# Designing a minibinder against Giardia nicotinamidase

Target, nicotinamidase from Giardia: MAALLIIDMQIDFCKGGALGINDGAEVIPFINQLRQSRHYDMVVITQDWHPPHHCSFASRYNKQPFTPYGDHDYLWPDHCVQDTPGAQLHPDLVVEKTDVRIRKGTKVDLDAYSCFGGTKLAQFLREHHIKTCDIVGLAFDFCVRYSAIDARREGFEVRVFREGSRPVDKDAVDIVIKELTELGVRVE

Starting binder: QAKISKIYYEQIKERGKSPIYVVLKMENGSSLQVNVTDRIKLRKTDLGPEFSPDSKEGQEALKLVESF

Structure prediction before any mutation:
Amino acid sequence: MAALLIIDMQIDFCKGGALGINDGAEVIPFINQLRQSRHYDMVVITQDWHPPHHCSFASRYNKQPFTPYGDHDYLWPDHCVQDTPGAQLHPDLVVEKTDVRIRKGTKVDLDAYSCFGGTKLAQFLREHHIKTCDIVGLAFDFCVRYSAIDARREGFEVRVFREGSRPVDKDAVDIVIKELTELGVRVE
Amino acid sequence: QAKISKIYYEQIKERGKSPIYVVLKMENGSSLQVNVTDRIKLRKTDLGPEFSPDSKEGQEALKLVESF
Repeated sequence: MAALLIIDMQIDFCKGGALGINDGAEVIPFINQLRQSRHYDMVVITQDWHPPHHCSFASRYNKQPFTPYGDHDYLWPDHCVQDTPGAQLHPDLVVEKTDVRIRKGTKVDLDAYSCFGGTKLAQFLREHHIKTCDIVGLAFDFCVRYSAIDARREGFEVRVFREGSRPVDKDAVDIVIKELTELGVRVE
Repeated sequence: QAKISKIYYEQIKERGKSPIYVVLKMENGSSLQVNVTDRIKLRKTDLGPEFSPDSKEGQEALKLVESF
């Protein structure tokens, strides 16, 4: 049985959003077609859901966004803040009543790129006899990357569709593909 | 290892609708949520208050998630 994981398809990660990937919304038609054209026994939709002053925010440290700081690879603009318009799913994304929802990054001092870390998602998928995870969404080089790694480590068969994802940093794509492929993730 | 700390029901205004979710809140603050709009009848006062997974309300909510 197979699940589709749609990672962080939120307004703030698309053009005009607080941490916008300019071509991020271009994946939505592919994702909507994918969920209808392939048989998925489950669809999971994830969201970053950060409190104000989250530890990933450059503003918390009076630093510029997109700079390294401490143990962080990057500090970000304030984004996906709880109950703001930017934290909502993109309106063009198809959402169904049967979709499972995950909210992550909700504690001020804890960050979570992966939708598996500290959630019951892996157990929930196993209880529903899921063996395969197809992964799409934003960003290819962050939440998609780390969710694919964790899904593989949990023992699922994992496929990432490149057409269904976009990176923050286009220069990271080849490195991430190599990393995922070496762990047994199919990148198509 | 993920552990449920609290459970609650939340009504979310989304896409011109107001679905009701059961929310499993983990110790790390993340949540897993399933739509229960058509599976349970709730009063307005039942939306928002948190309850323990060990409570009567918590066990009822867990059954909704398990049977999803």

All structures and changes in binding described here were computational predictions, unconfirmed by experiment.

## Round 1: M26Q/S31N

With M26Q/S31N, the predicted effect was strongly negative, and the starting design remained the reference. Binder Met26 had packed against target Lys120, while binder Ser31 paired backbone to backbone with target Arg103. The variant could not be placed reliably. Glutamine is more polar than methionine, and asparagine favors strands less than serine, so either may have contributed.

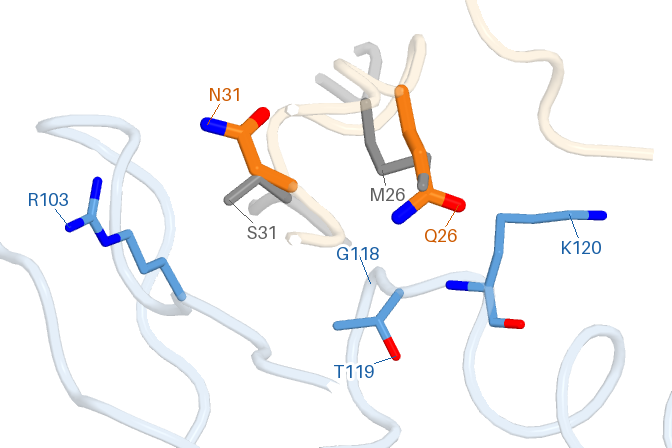
M26Q/S31N near target Arg103 and Lys120, with old side chains gray, new ones orange and target residues blue. Only one of the repeated predictions is pictured each time, with dashes for its possible hydrogen bonds; the description keeps to bonds found in a majority of the models.

## Round 2: E66W

E66W was predicted to bind worse and was dropped. Glu66, in the binder's helix, had only grazed target His128. That marginal contact hardly explained why tryptophan left the binding pose uncertain.

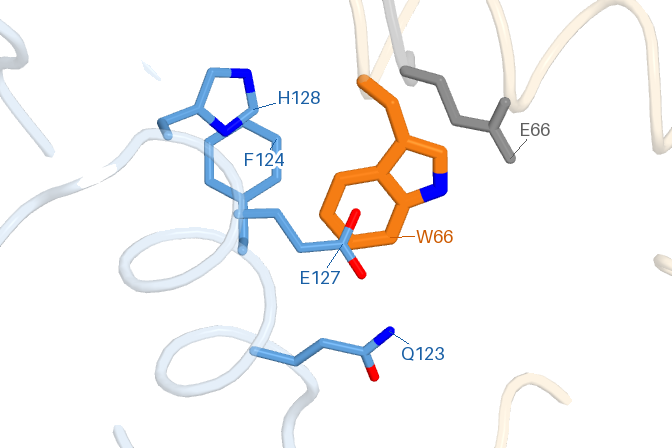
E66W beside target Gln123, Phe124, Glu127 and His128.

## Round 3: L32N/V34D

The modelled interaction got much weaker with L32N/V34D, which was discarded. On the binder's third strand, Leu32 had rested against target Val100, Ile102 and Phe124, and Val34 against Val100. No dependable pose remained, probably because polar groups are costly to bury against such a hydrophobic patch.

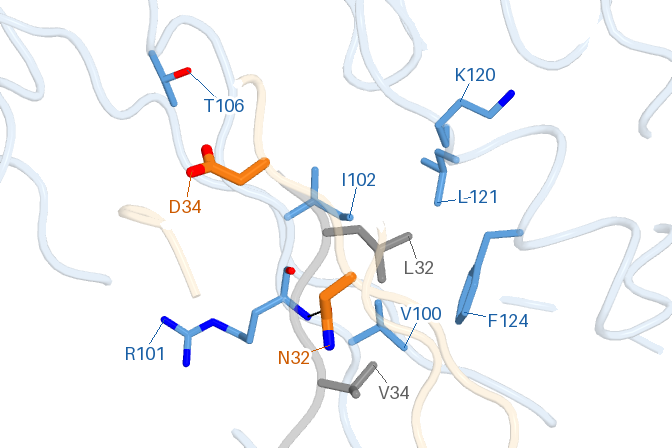
L32N/V34D with target Val100, Ile102 and Phe124.

## Round 4: M26Y/L32K/Q33E

M26Y/L32K/Q33E was far less likely to bind, by the model, and the reference stood. Besides altering binder positions 26 and 32, it replaced Gln33, which had paired with the backbone of target Arg101 and lain against Arg101 and Arg103. Glutamate might seem to suit those arginines, but no clear complex emerged, and the three effects could not be separated.

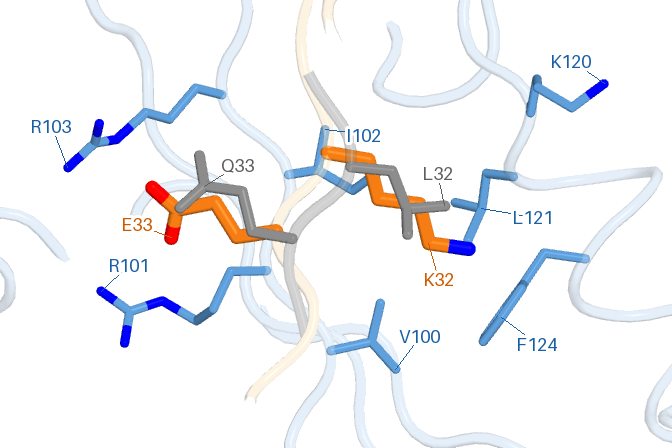
Q33E and L32K, laid onto the earlier design's pose, near target Arg101, Ile102, Arg103 and Phe124.

## Round 5: S31K/Q33L

S31K/Q33L was predicted to bind much better and became the reference. Both binder positions kept their backbone hydrogen bonds, and Leu33 lay against target Arg101 and Arg103 as glutamine had. Arginine has a hydrocarbon stem beneath its charged tip, which leucine may have covered more favorably. The gain came even though binder Glu10 lost its salt bridge to Arg103 and binder Tyr21 its packing against Arg101.

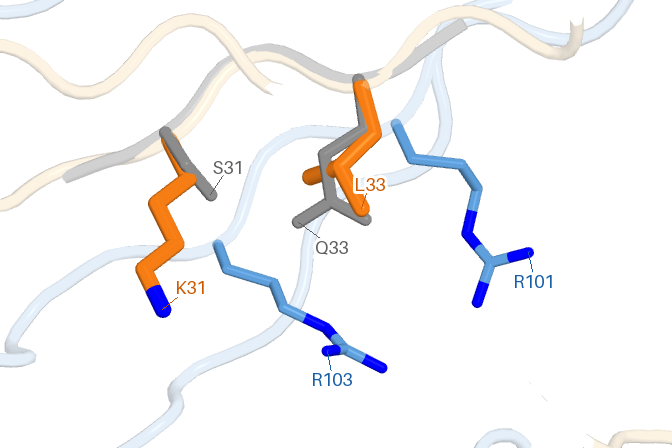
S31K/Q33L next to target Arg101 and Arg103.

## Round 6: L32K

L32K alone had a large negative predicted effect and was not kept. The binder's leucine had contacted target Val100, Ile102 and Phe124, whereas the lysine variant found no convincing pose. This isolated position 32 and suggested that the patch could not accommodate a charge.

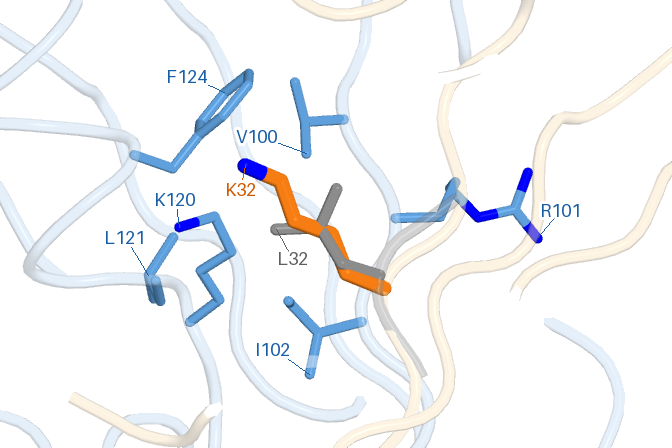
L32K, laid onto the earlier design's pose, by target Val100, Ile102 and Phe124.

## Round 7: K31S

The modelled interaction got stronger with K31S, and this variant became the reference. The backbone pairing with target Arg103 persisted, binder Glu10 and Tyr21 recovered their lost contacts, and binder Phe68 gained a backbone hydrogen bond to target His128. Lysine may have crowded or repelled Arg103. Only Q33L now separated the reference from the start, so it accounted for the gain in round 5.

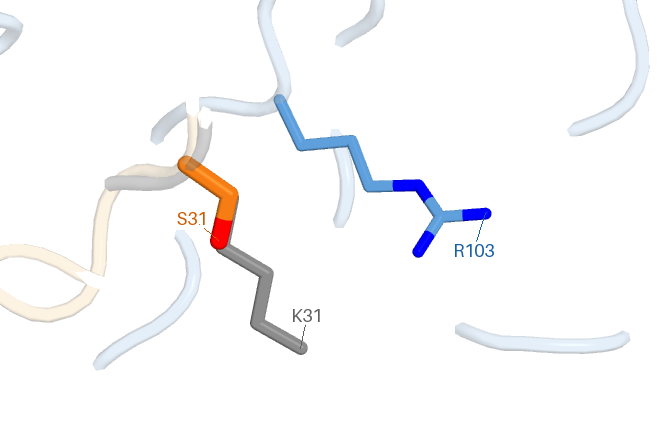
K31S beside target Arg103.

## Round 8: N28D/L33Q

N28D/L33Q was predicted to bind far worse, leaving the reference unchanged. Binder loop residue Asn28 had touched target Leu110 and Gly118 and hydrogen-bonded to the Gly117 backbone. Aspartate, which lacks the donor amide, kept only the Gly118 contact. Binder Ser30 also lost its bond to Gly118, although binder Leu24 reached target Lys120. Because the favorable Q33L was undone too, the cost of N28D itself was unclear.

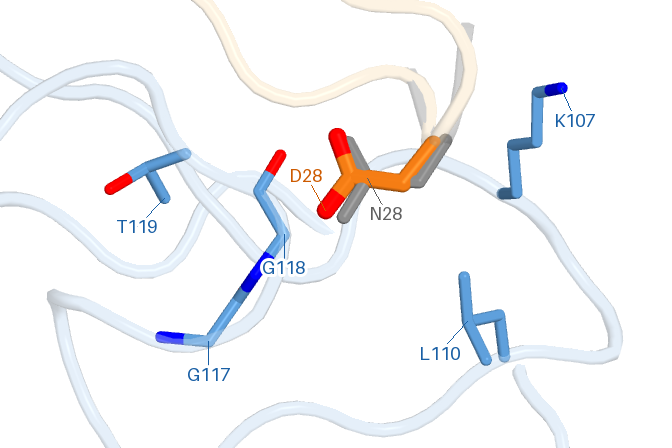
N28D near target Leu110, Gly117 and Gly118.

## Round 9: F68A

F68A was less likely to bind, by the model, so phenylalanine stayed. This terminal binder residue had packed against target Thr98 and Val100. Alanine preserved the backbone hydrogen bond to target His128 but lost that packing, suggesting that the ring supplied useful nonpolar surface.

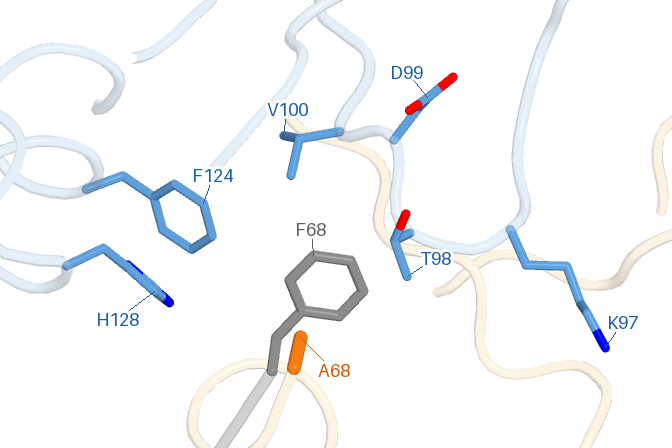
F68A with target Thr98, Val100 and His128.

## Round 10: M26S/N35W

For M26S/N35W, the modelled interaction weakened sharply, and neither substitution was retained. Binder Met26 and Asn35 had leaned on target Lys120 and Lys97, respectively, and the variant had no trustworthy placement. Serine may have offered too little nonpolar surface, or tryptophan too much bulk.

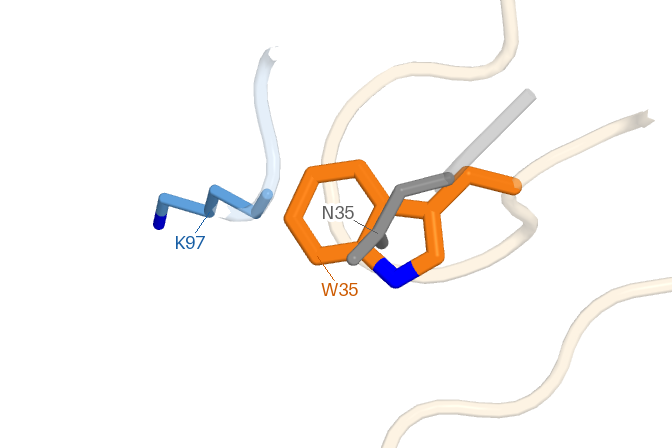
N35W, laid onto the earlier design's pose, beside target Lys97.

## Round 11: A2N/G29N/L33Y

The predicted effect of A2N/G29N/L33Y was heavily negative, and the reference held. Binder Ala2 had touched target Thr119 and Lys120, Gly29 had hydrogen-bonded through its backbone to target Thr106, and Leu33 had covered the two target arginines. All three side chains grew and the pose became doubtful. Crowding was plausible but could not be traced to one position.

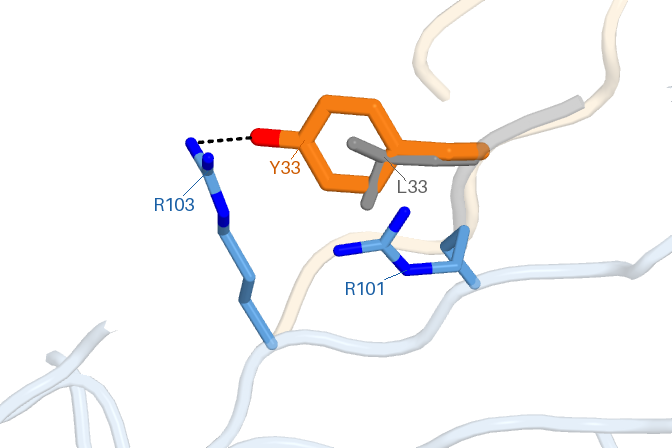
L33Y near target Arg101 and Arg103.

## Round 12: A2S/L33M

A2S/L33M left predicted binding about the same and was not adopted. Binder Ser2 traded alanine's contacts with target Thr119 and Lys120 for packing against Gly118 and a hydrogen bond to its backbone. Binder Met33 reproduced leucine's contacts, consistent with either nonpolar chain suiting the arginine stems.

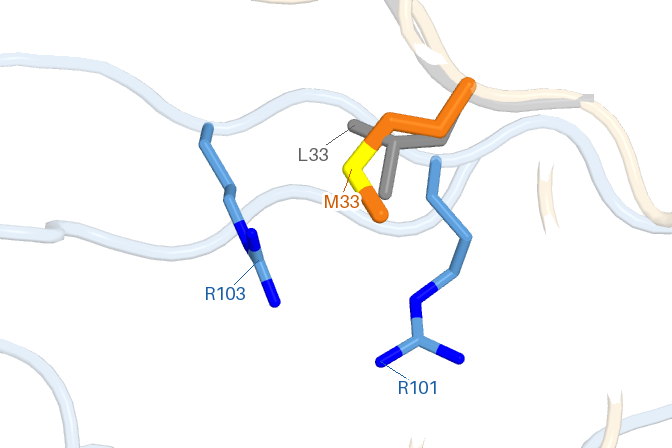
L33M alongside target Arg101 and Arg103.

## Round 13: I40V/G48N

With I40V/G48N, the modelled interaction was essentially unchanged, as was the reference. Both positions lay in binder loops and had no stable contact with the target before or after.

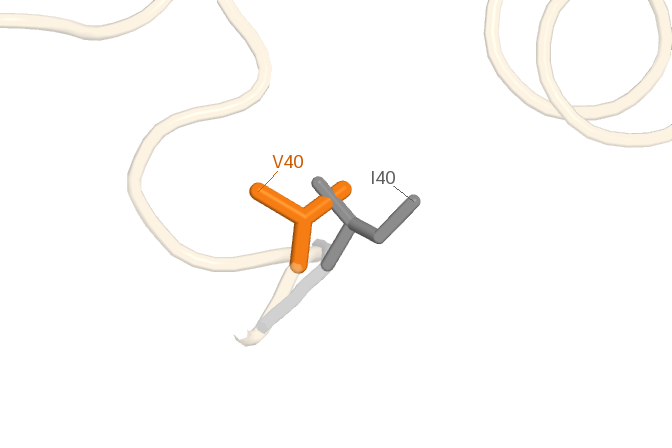
I40V, with no target residue close enough to be drawn.

## Round 14: P19N/L33M/T45S

P19N/L33M/T45S was more likely to bind, by the model, and became the reference. In the binder, Asn19 brushed target Lys97 where proline had made no lasting contact, Met33 kept leucine's contacts, and position 45 still did not engage the target. Binder Ser30 gained packing against target Thr119, while binder Ala2, Arg15 and Phe68 lost contacts with target Thr119, Val95 and His128, respectively. These shifts did not explain the gain, and no single substitution could be credited.

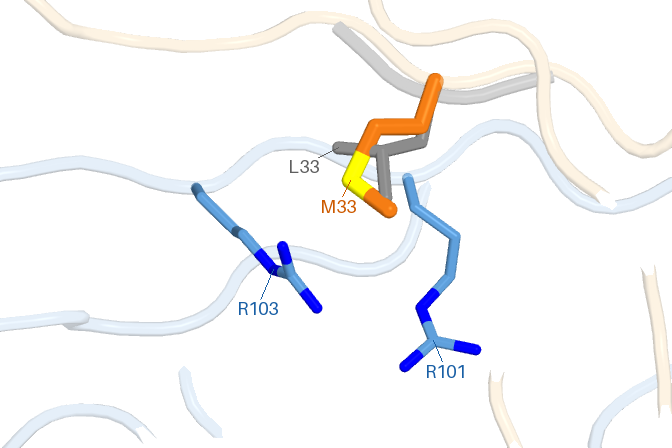
L33M with target Arg101 and Arg103.

## Round 15: M33Q/F68H

M33Q/F68H was predicted to bind much worse and was set aside. Binder Gln33 kept its contacts with target Arg101 but no longer touched Arg103. Binder His68 retained packing against target Thr98 and Val100 and added hydrogen bonds with Thr98 and His128. Among other shifts, binder Tyr21 lost packing against Arg101, and binder Ser30 against Thr119. Extra hydrogen bonds thus did not ensure a gain. Glutamine at 33 was the likelier cause, given the earlier rounds, but histidine was not tested alone.

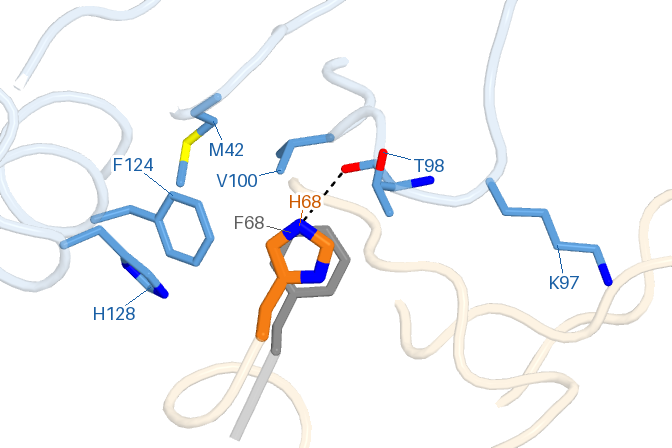
F68H near target Thr98, Val100 and His128.

## The final design

The best design came from round 14 and differed from the start by P19N/Q33M/T45S. It was predicted to bind far better than the starting binder, with a confidently modelled interface.

Final binder: QAKISKIYYEQIKERGKSNIYVVLKMENGSSLMVNVTDRIKLRKSDLGPEFSPDSKEGQEALKLVESF

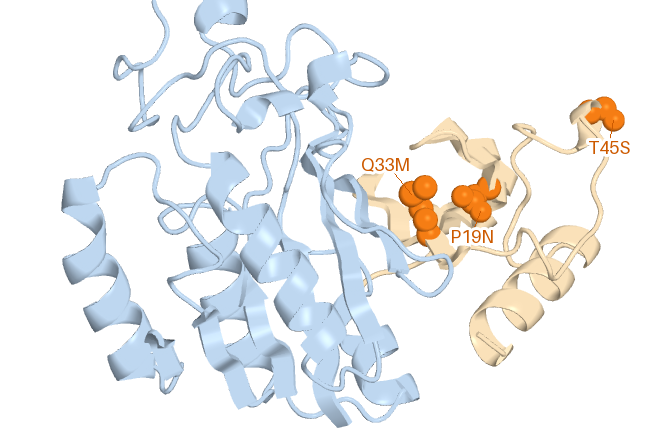
The final complex, with the target pale blue, the binder pale orange and side chains that differ from the start as orange spheres.

## What the target wants from a binder

The predictions favored a binder strand paired backbone to backbone with target Arg101 and Arg103. Along it, they favored serine over lysine at 31, leucine at 32 against target Val100, Ile102 and Phe124, and leucine or methionine at 33 across the arginine stems. Binder Phe68 added useful packing against target Thr98 and Val100.

Around this core, the best model retained salt bridges from binder Glu10, Glu14 and Asp38 to target Arg103, Arg101 and Lys97, respectively, although these acidic residues were never varied. Binder Met26, Asn28, Gly29, Val34 and Asn35 were replaced only in unfavorable combinations, so keeping them was a cautious choice rather than a demonstrated need.

The predictions argued against polar or charged side chains at binder position 32, glutamine at 33, tryptophan at 66 and alanine at 68. The clearest predicted gain came from placing a nonpolar side chain against the target's arginines while preserving the strand pairing.